Biochemist: A lysine juts from a helix of bacterial cyclic pyranopterin monophosphate synthase, beside a patch of nonpolar side chains. What suits that site?

The target is: MEELTHFNEQGRARMVDVSAKERTQRVARAGGRVLMSPATLELVRTGGIKKGDVLAVAQVAGIMAAKRCWELIPMCHPIQLTGVDVSFSLEEDGIALEASCRCCGETGVEMEAMTAASVAALTIYDMCKAVQRDMVVTDVRLLEKDGGKSGHFVRPEGEGEHGKHAE

The starting minibinder, 87 residues long, is: SKLFEEIVDVFADVFGIERSKVKKVLDKYLKGQLDFLVEHASEQYQKDFMEAVIDQLLQKNGLSDEENKAKTREGMEKAVRLLRAAR

Structure prediction before any mutation:
């Protein structure tokens, strides 16, 4: 009796079909960080890097990477993204960045966000490498995802923090 | 460069955005990358790059991506045609 209350008129397929075919808004945010010297950071801040506007170019690179993620990550499928953004914060020891991706579809966009953050970080490195050779790309991690059947994920505050609370 | 200014003109015309506002965005996102795009980038790379630049142009000028999808395709295709012709 209780088994039948979970079936639709056509049996179990309705529950699976609704779940599998439901188009939902999918969102993911990923972070990353490029550690660099204060001198290099000042050049980024003041537009002193001759290759161009570091953050603008990195933003474009991250957006492109999100759209090409399926070409780079073998198990990812092509996804039609409805939004991609990359933003930056200048910190004392480098540049923090965040990539967000959105789609309306059947799979999440966390790998697209992670790939965007990674490539944006590598682009910052590439544009600044003539000035500093030992920058570190670090803290690439998922910050948030939502819209899938597994529910909303938000990375707890403080995870992935680097050096902020050292003694 | 002459190519840069031609792309500014294309985007100003396609999107109906004042030329100076288009140039401000393209100075930031496109100008420094033109030589690479012409000489080394595949056609698909050029398309993806221009679409990303147009996304920033629309965002900076308060225009909806959804309402401008057809113009985005037109602007991207025209800009890529200019890049390919310059090669």
């Amino acid at each position: 009796m209780e088994e039948l209350t979970h079936f639709n008129e056509q049996g179990r397929a309705r529950m699976v079909d609704v779940s599998a075919k439901e188009r939902t808004q999918r969102v993911a945010r990923a972070g990353g960080r490029v550690l660099m010297s204060p001198a290099t950071l000042e050049l980024v801040r003041t537009g002193g890097i001759k290759k161009g506007d570091v953050l603008a170019v990195a933003q474009v690179a991250g957006i492109m990477a999100a759209k090409r993620c399926w070409e780079l990550i073998p198990m990812c499928h092509p996804i039609q993204l409805t939004g991609v953004d990359v933003s930056f914060s200048l910190e004392e020891d480098g540049i923090a960045l965040e990539a967000s991706c959105r789609c309306c579809g059947e799979t999440g966009v966390e790998m697209e966000a992670m790939t965007a953050a990674s490539v944006a970080a590598l682009t910052i490195y590439d544009m600044c490498k003539a000035v500093q050779r030992d920058m570190v790309v670090t803290d690439v991690r998922l910050l948030e995802k939502d819209g899938g059947k597994s529910g909303h994920f938000v990375r707890p505050e403080g995870e992935g923090e680097h050096g902020k609370h050292a003694e | 460069s002459k190519l840069f200014e031609e792309i500014v003109d294309v985007f100003a015309d396609v999107f109906g955005i004042e030329r100076s506002k288009v140039k401000k965005v393209l100075d930031k996102y496109l100008k420094g990358q033109l030589d690479f795009l012409v000489e080394h980038a595949s056609e698909q790379y050029q398309k993806d790059f221009m679409e990303a630049v147009i996304d920033q142009l629309l965002q900076k000028n308060g225009l909806s991506d959804e309402e401008n999808k057809a113009k985005t395709r037109e602007g991207m295709e025209k800009a890529v045609r200019l890049l390919r012709a310059a090669r």

Structural biologist: Every structure and outcome here is computed, and none is confirmed by experiment.

Biochemist: The first mutant is Glu51Lys. Binder Glu51 forms a salt bridge with target Lys67. I need something at least as good as the start. Does this clear that bar?

Structural biologist: No, it is predicted to fall far short. No reliable bound arrangement emerges, plausibly because like charges now face each other.

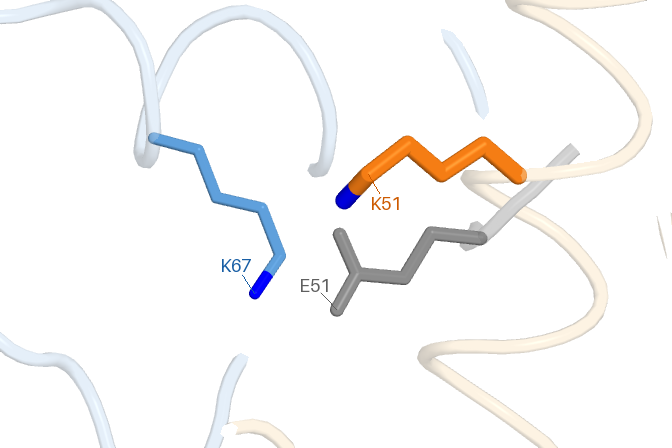
Glu51Lys is shown with the old side chain gray, the new one orange and target Lys67 blue. The close-ups each come from a single predicted structure, whose polar contacts are dashed; the text follows the consensus of the predictions, so the two can differ.

Biochemist: Binder Gln56 hydrogen-bonds to target Gln59 and rests against it and Ile63. Does Gln56Ile tighten or loosen the modelled complex?

Structural biologist: It tightens the modelled complex greatly and becomes the running best. Isoleucine touches both residues without the hydrogen bond, while binder Gln33 loses its packing against target Val57. This spot probably prefers a nonpolar side chain.

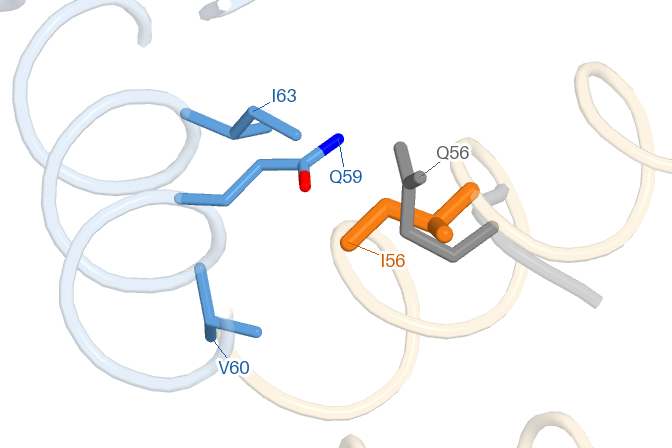
Gln56Ile is shown with target Gln59, Val60 and Ile63.

Biochemist: Binder Ile56 now holds that spot, and binder Glu66 touches target Thr82. Is Ile56Met/Glu66Ser worth pursuing?

Structural biologist: No, predicted binding is far worse. Met56 keeps the same partners, while Ser66 has no stable contact. Methionine's flexibility or the lost loop contact could be responsible.

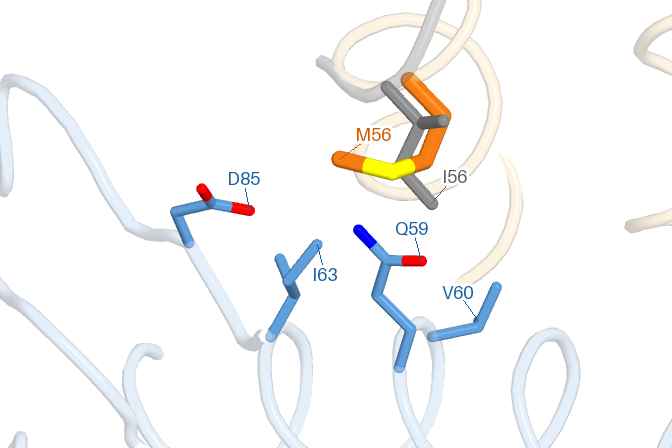
Ile56Met is shown with target Gln59, Val60, Ile63 and Asp85.

Biochemist: What would you expect from Ile56Leu, at the same contact with target Gln59 and Ile63?

Structural biologist: Expect roughly unchanged binding, so Ile56 stays. Leucine reaches the same residues, suggesting that either branched hydrocarbon fits.

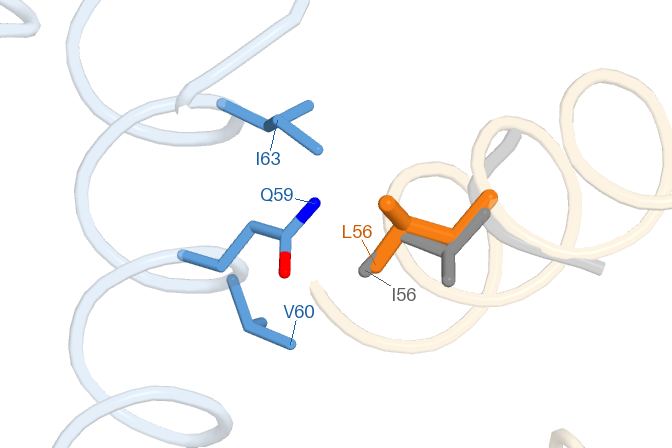
Ile56Leu is shown with target Gln59, Val60 and Ile63.

Biochemist: Binder Tyr29 lies across target Ala56, Gln59 and Val60, hydrogen-bonding to that glutamine. Should Tyr29Asn go into affinity maturation?

Structural biologist: No, it seems to undermine predicted binding. Asn29 touches Val60 and hydrogen-bonds to the Ala56 backbone, but leaves Gln59. Binder Ile56 gains target Val60, and binder Lys28 loses target Ala56. The small amide probably cannot replace the ring's broad coverage.

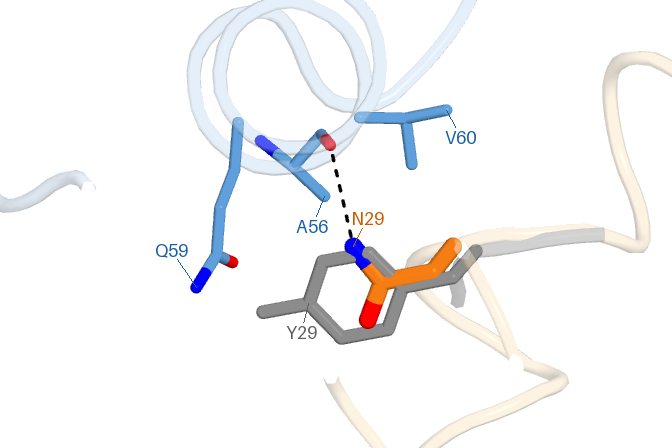
Tyr29Asn is shown with target Ala56, Gln59 and Val60.

Biochemist: Binder Phe49 sits against target Val60 and Met64. Does Phe49Ile at least match the running best?

Structural biologist: No, it falls short in the prediction. Ile49 retains only Met64, although binder Val53 picks up Val60. The ring likely spans this patch better.

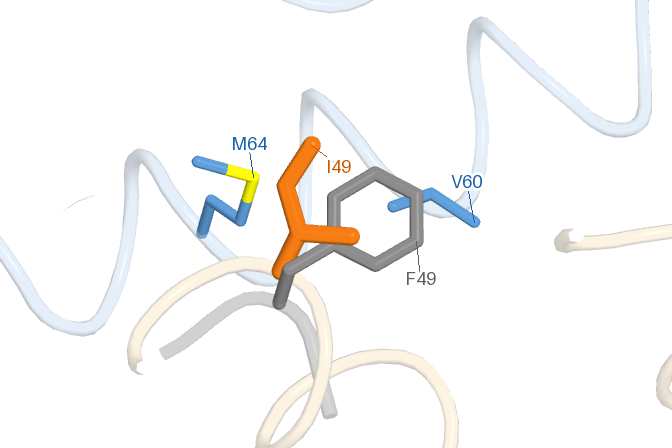
Phe49Ile is shown with target Val60 and Met64.

Biochemist: Back to binder Tyr29, over target Ala56, Gln59 and Val60. Does Tyr29Trp tighten or loosen things?

Structural biologist: It loosens the modelled complex. Tryptophan keeps the same partners and a hydrogen bond to target Gln59, so the contacts don't explain the loss.

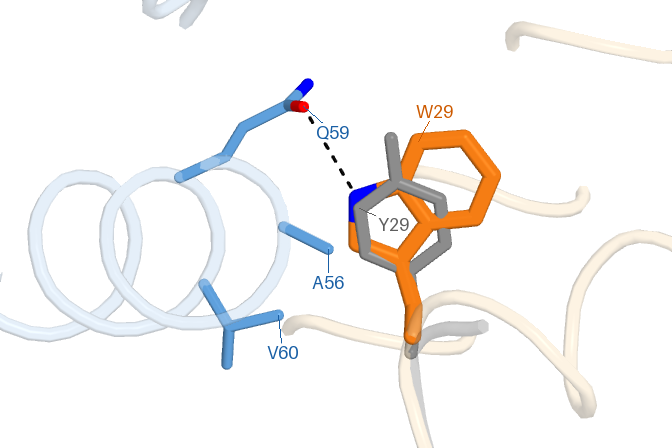
Tyr29Trp is shown with target Ala56, Gln59 and Val60.

Biochemist: Lys69, in the binder's fourth helix, has no lasting contact with the target. Is Lys69Phe worth pursuing?

Structural biologist: Yes, it is predicted to bind better and joins Ile56 in the running best. Phe69 leans on Gln80 in a target loop, probably extending the buried surface.

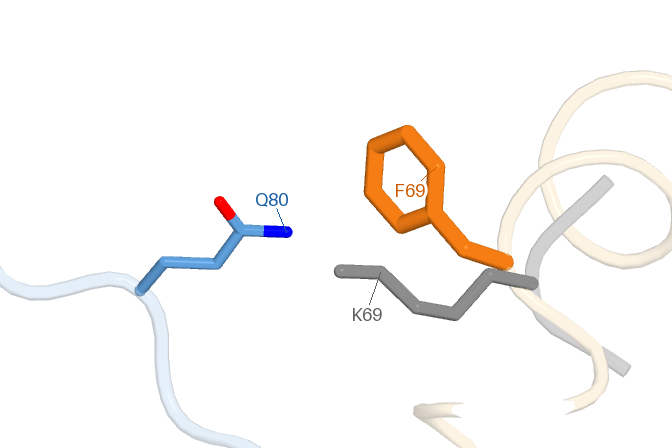
Lys69Phe is shown with target Gln80.

Biochemist: Binder Asp48 and Asp55 form salt bridges with target Arg68 and Lys67, respectively. What would you expect from Asp48Asn/Asp55Tyr?

Structural biologist: Expect weaker binding, likely. Asn48 touches and hydrogen-bonds to Arg68. Tyr55 meets target Ile63, Gly83 and Val84, hydrogen-bonding to the valine's backbone. These gains apparently don't repay the lost charge pairs, though neither swap can be blamed alone.

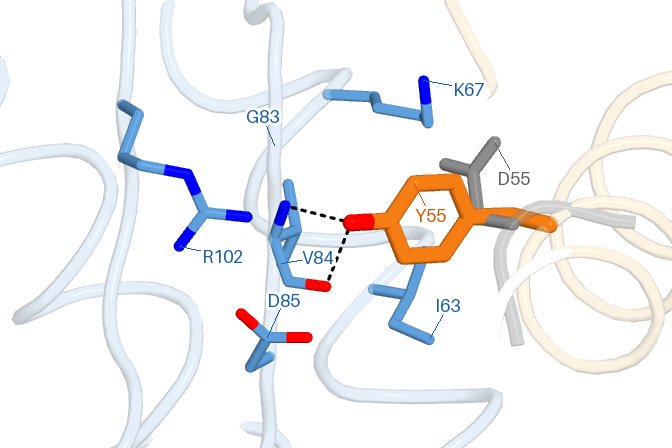
Asp55Tyr is shown with target Ile63, Lys67, Gly83 and Val84.

Biochemist: Binder Lys28 touches target Ala56, and binder Asp65 touches target Thr82. Should Lys28Arg/Asp65Val go into affinity maturation?

Structural biologist: Yes, it seems to boost predicted binding, and both swaps carry forward. Arg28 keeps Ala56 and adds a salt bridge to target Asp53, while Val65 stays on Thr82. The new charge pair, a more nonpolar loop contact, or both may help.

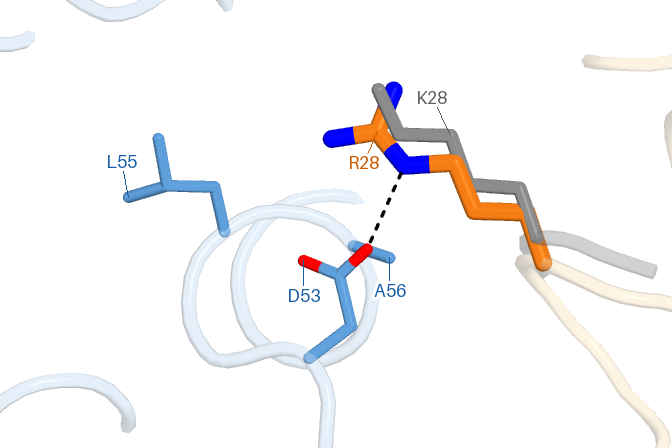
Lys28Arg is shown with target Asp53, Leu55 and Ala56.

Biochemist: Binder Gln33 grazes target Lys51 and Val57, and binder Ala52 sits against target Ile63. Does Gln33Asn/Ala52Val hold up against the running best?

Structural biologist: No, it is predicted to fall far short. Asn33 has no steady partner, while Val52 meets target Val60, Ile63 and Met64. Binder Glu51 and Ile56 lose their packing against target Lys67 and Gln59, respectively, and the binder's own Gln59 loses its hydrogen bond to the target's Val84 backbone. Valine may be wedging the helices apart.

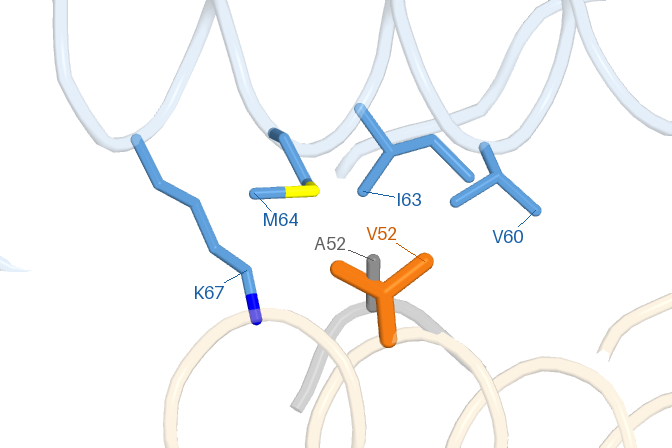
Ala52Val is shown with target Val60, Ile63, Met64 and Lys67.

Biochemist: Binder Glu51 lies against target Lys67 in a salt bridge, and binder Glu66 touches target Thr82. Does Glu51Gln/Glu66Arg tighten or loosen the complex?

Structural biologist: It loosens the computed complex. Gln51 only brushes Lys67, Arg66 keeps Thr82, and binder Gln59 gains target Asp85. I suspect the missing salt bridge, but the arginine may contribute.

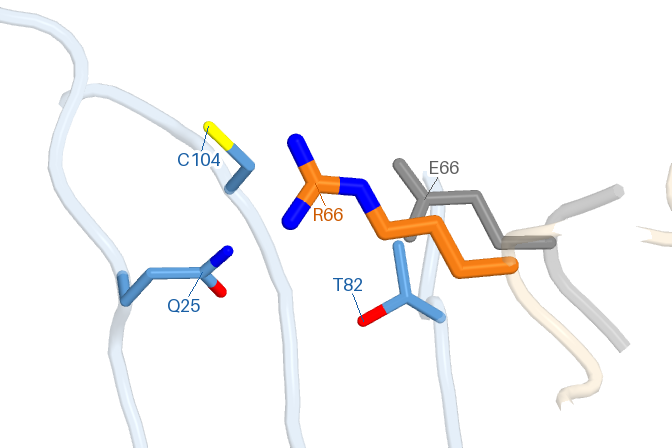
Glu66Arg is shown with target Gln25, Thr82 and Cys104.

Biochemist: Binder Glu51 and Asp55 both pair with target Lys67. Is Glu51Ala/Asp55Pro worth pursuing?

Structural biologist: No, predicted binding is far worse. Ala51 makes a backbone hydrogen bond with Lys67, which Pro55 hardly reaches. Binder Val53 gains target Val60, and binder Val65 loses target Thr82. Removing both charges probably hurts, and proline may also distort the binder's third helix.

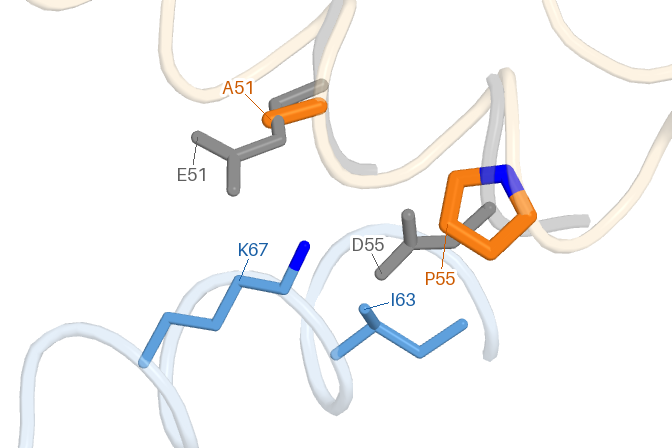
Glu51Ala/Asp55Pro is shown with target Ile63 and Lys67.

Biochemist: What would you expect from Gln33Ala, where the glutamine just skims target Lys51 and Val57?

Structural biologist: Expect about the same binding, so Gln33 stays. Alanine makes no persistent contact, suggesting that this position matters little. That points toward Ala52Val as the trouble in the earlier pair, without proving it.

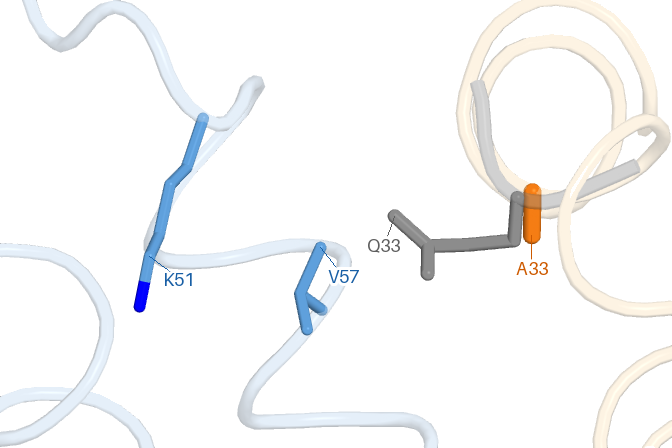
Gln33Ala is shown with target Lys51 and Val57.

Biochemist: Binder Gln59 hydrogen-bonds to the backbone of target Val84. Should Gln59Glu go into affinity maturation?

Structural biologist: It's optional; predicted binding seems unaffected, and the running best stands. Glu59 loses that bond and only grazes target Gly83, so the bond appears dispensable.

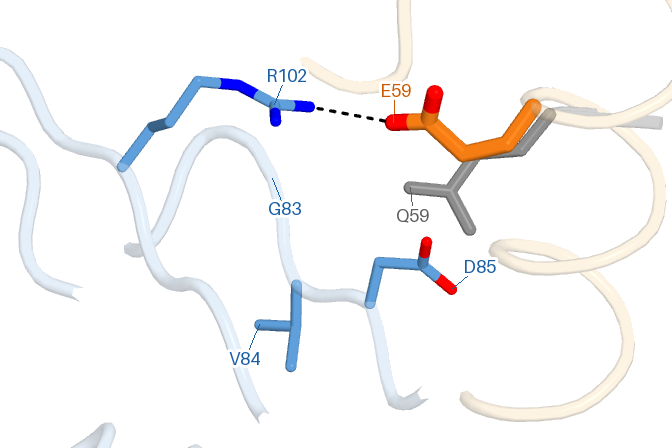
Gln59Glu is shown with target Gly83, Val84, Asp85 and Arg102.

Biochemist: Which design comes out best overall?

Structural biologist: The Lys28Arg/Gln56Ile/Asp65Val/Lys69Phe mutant. Its interface is confidently modelled, and its predicted binding is far better than the start's.

Its sequence is: SKLFEEIVDVFADVFGIERSKVKKVLDRYLKGQLDFLVEHASEQYQKDFMEAVIDILLQKNGLSVEENFAKTREGMEKAVRLLRAAR

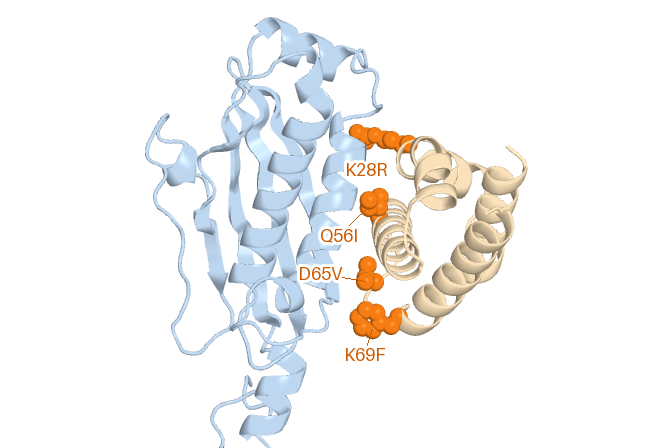
The final complex is shown with the target pale blue, the binder pale orange and side chains that differ from the start as orange spheres.

Biochemist: So what does this target want from a binder?

Structural biologist: The predictions favor a snug, mostly nonpolar cover for the target's helix. That means isoleucine or leucine at binder position 56 against target Gln59 and Ile63, phenylalanine at 49 across target Val60 and Met64, tyrosine at 29 over target Ala56, Gln59 and Val60, and probably a small residue at 52.

Around that core, they favor acids at binder positions 51 and 55 for target Lys67 and at 48 for target Arg68, though the evidence comes mostly from paired swaps. Binder Phe69 helps beside target Gln80, and binder Arg28 and Val65 help as a pair, facing target Asp53 and Thr82.

They argue against a positive charge facing target Lys67, against shrinking the binder's aromatics at 29 and 49 or enlarging 29 to tryptophan, and probably against proline within the binder's contact helix.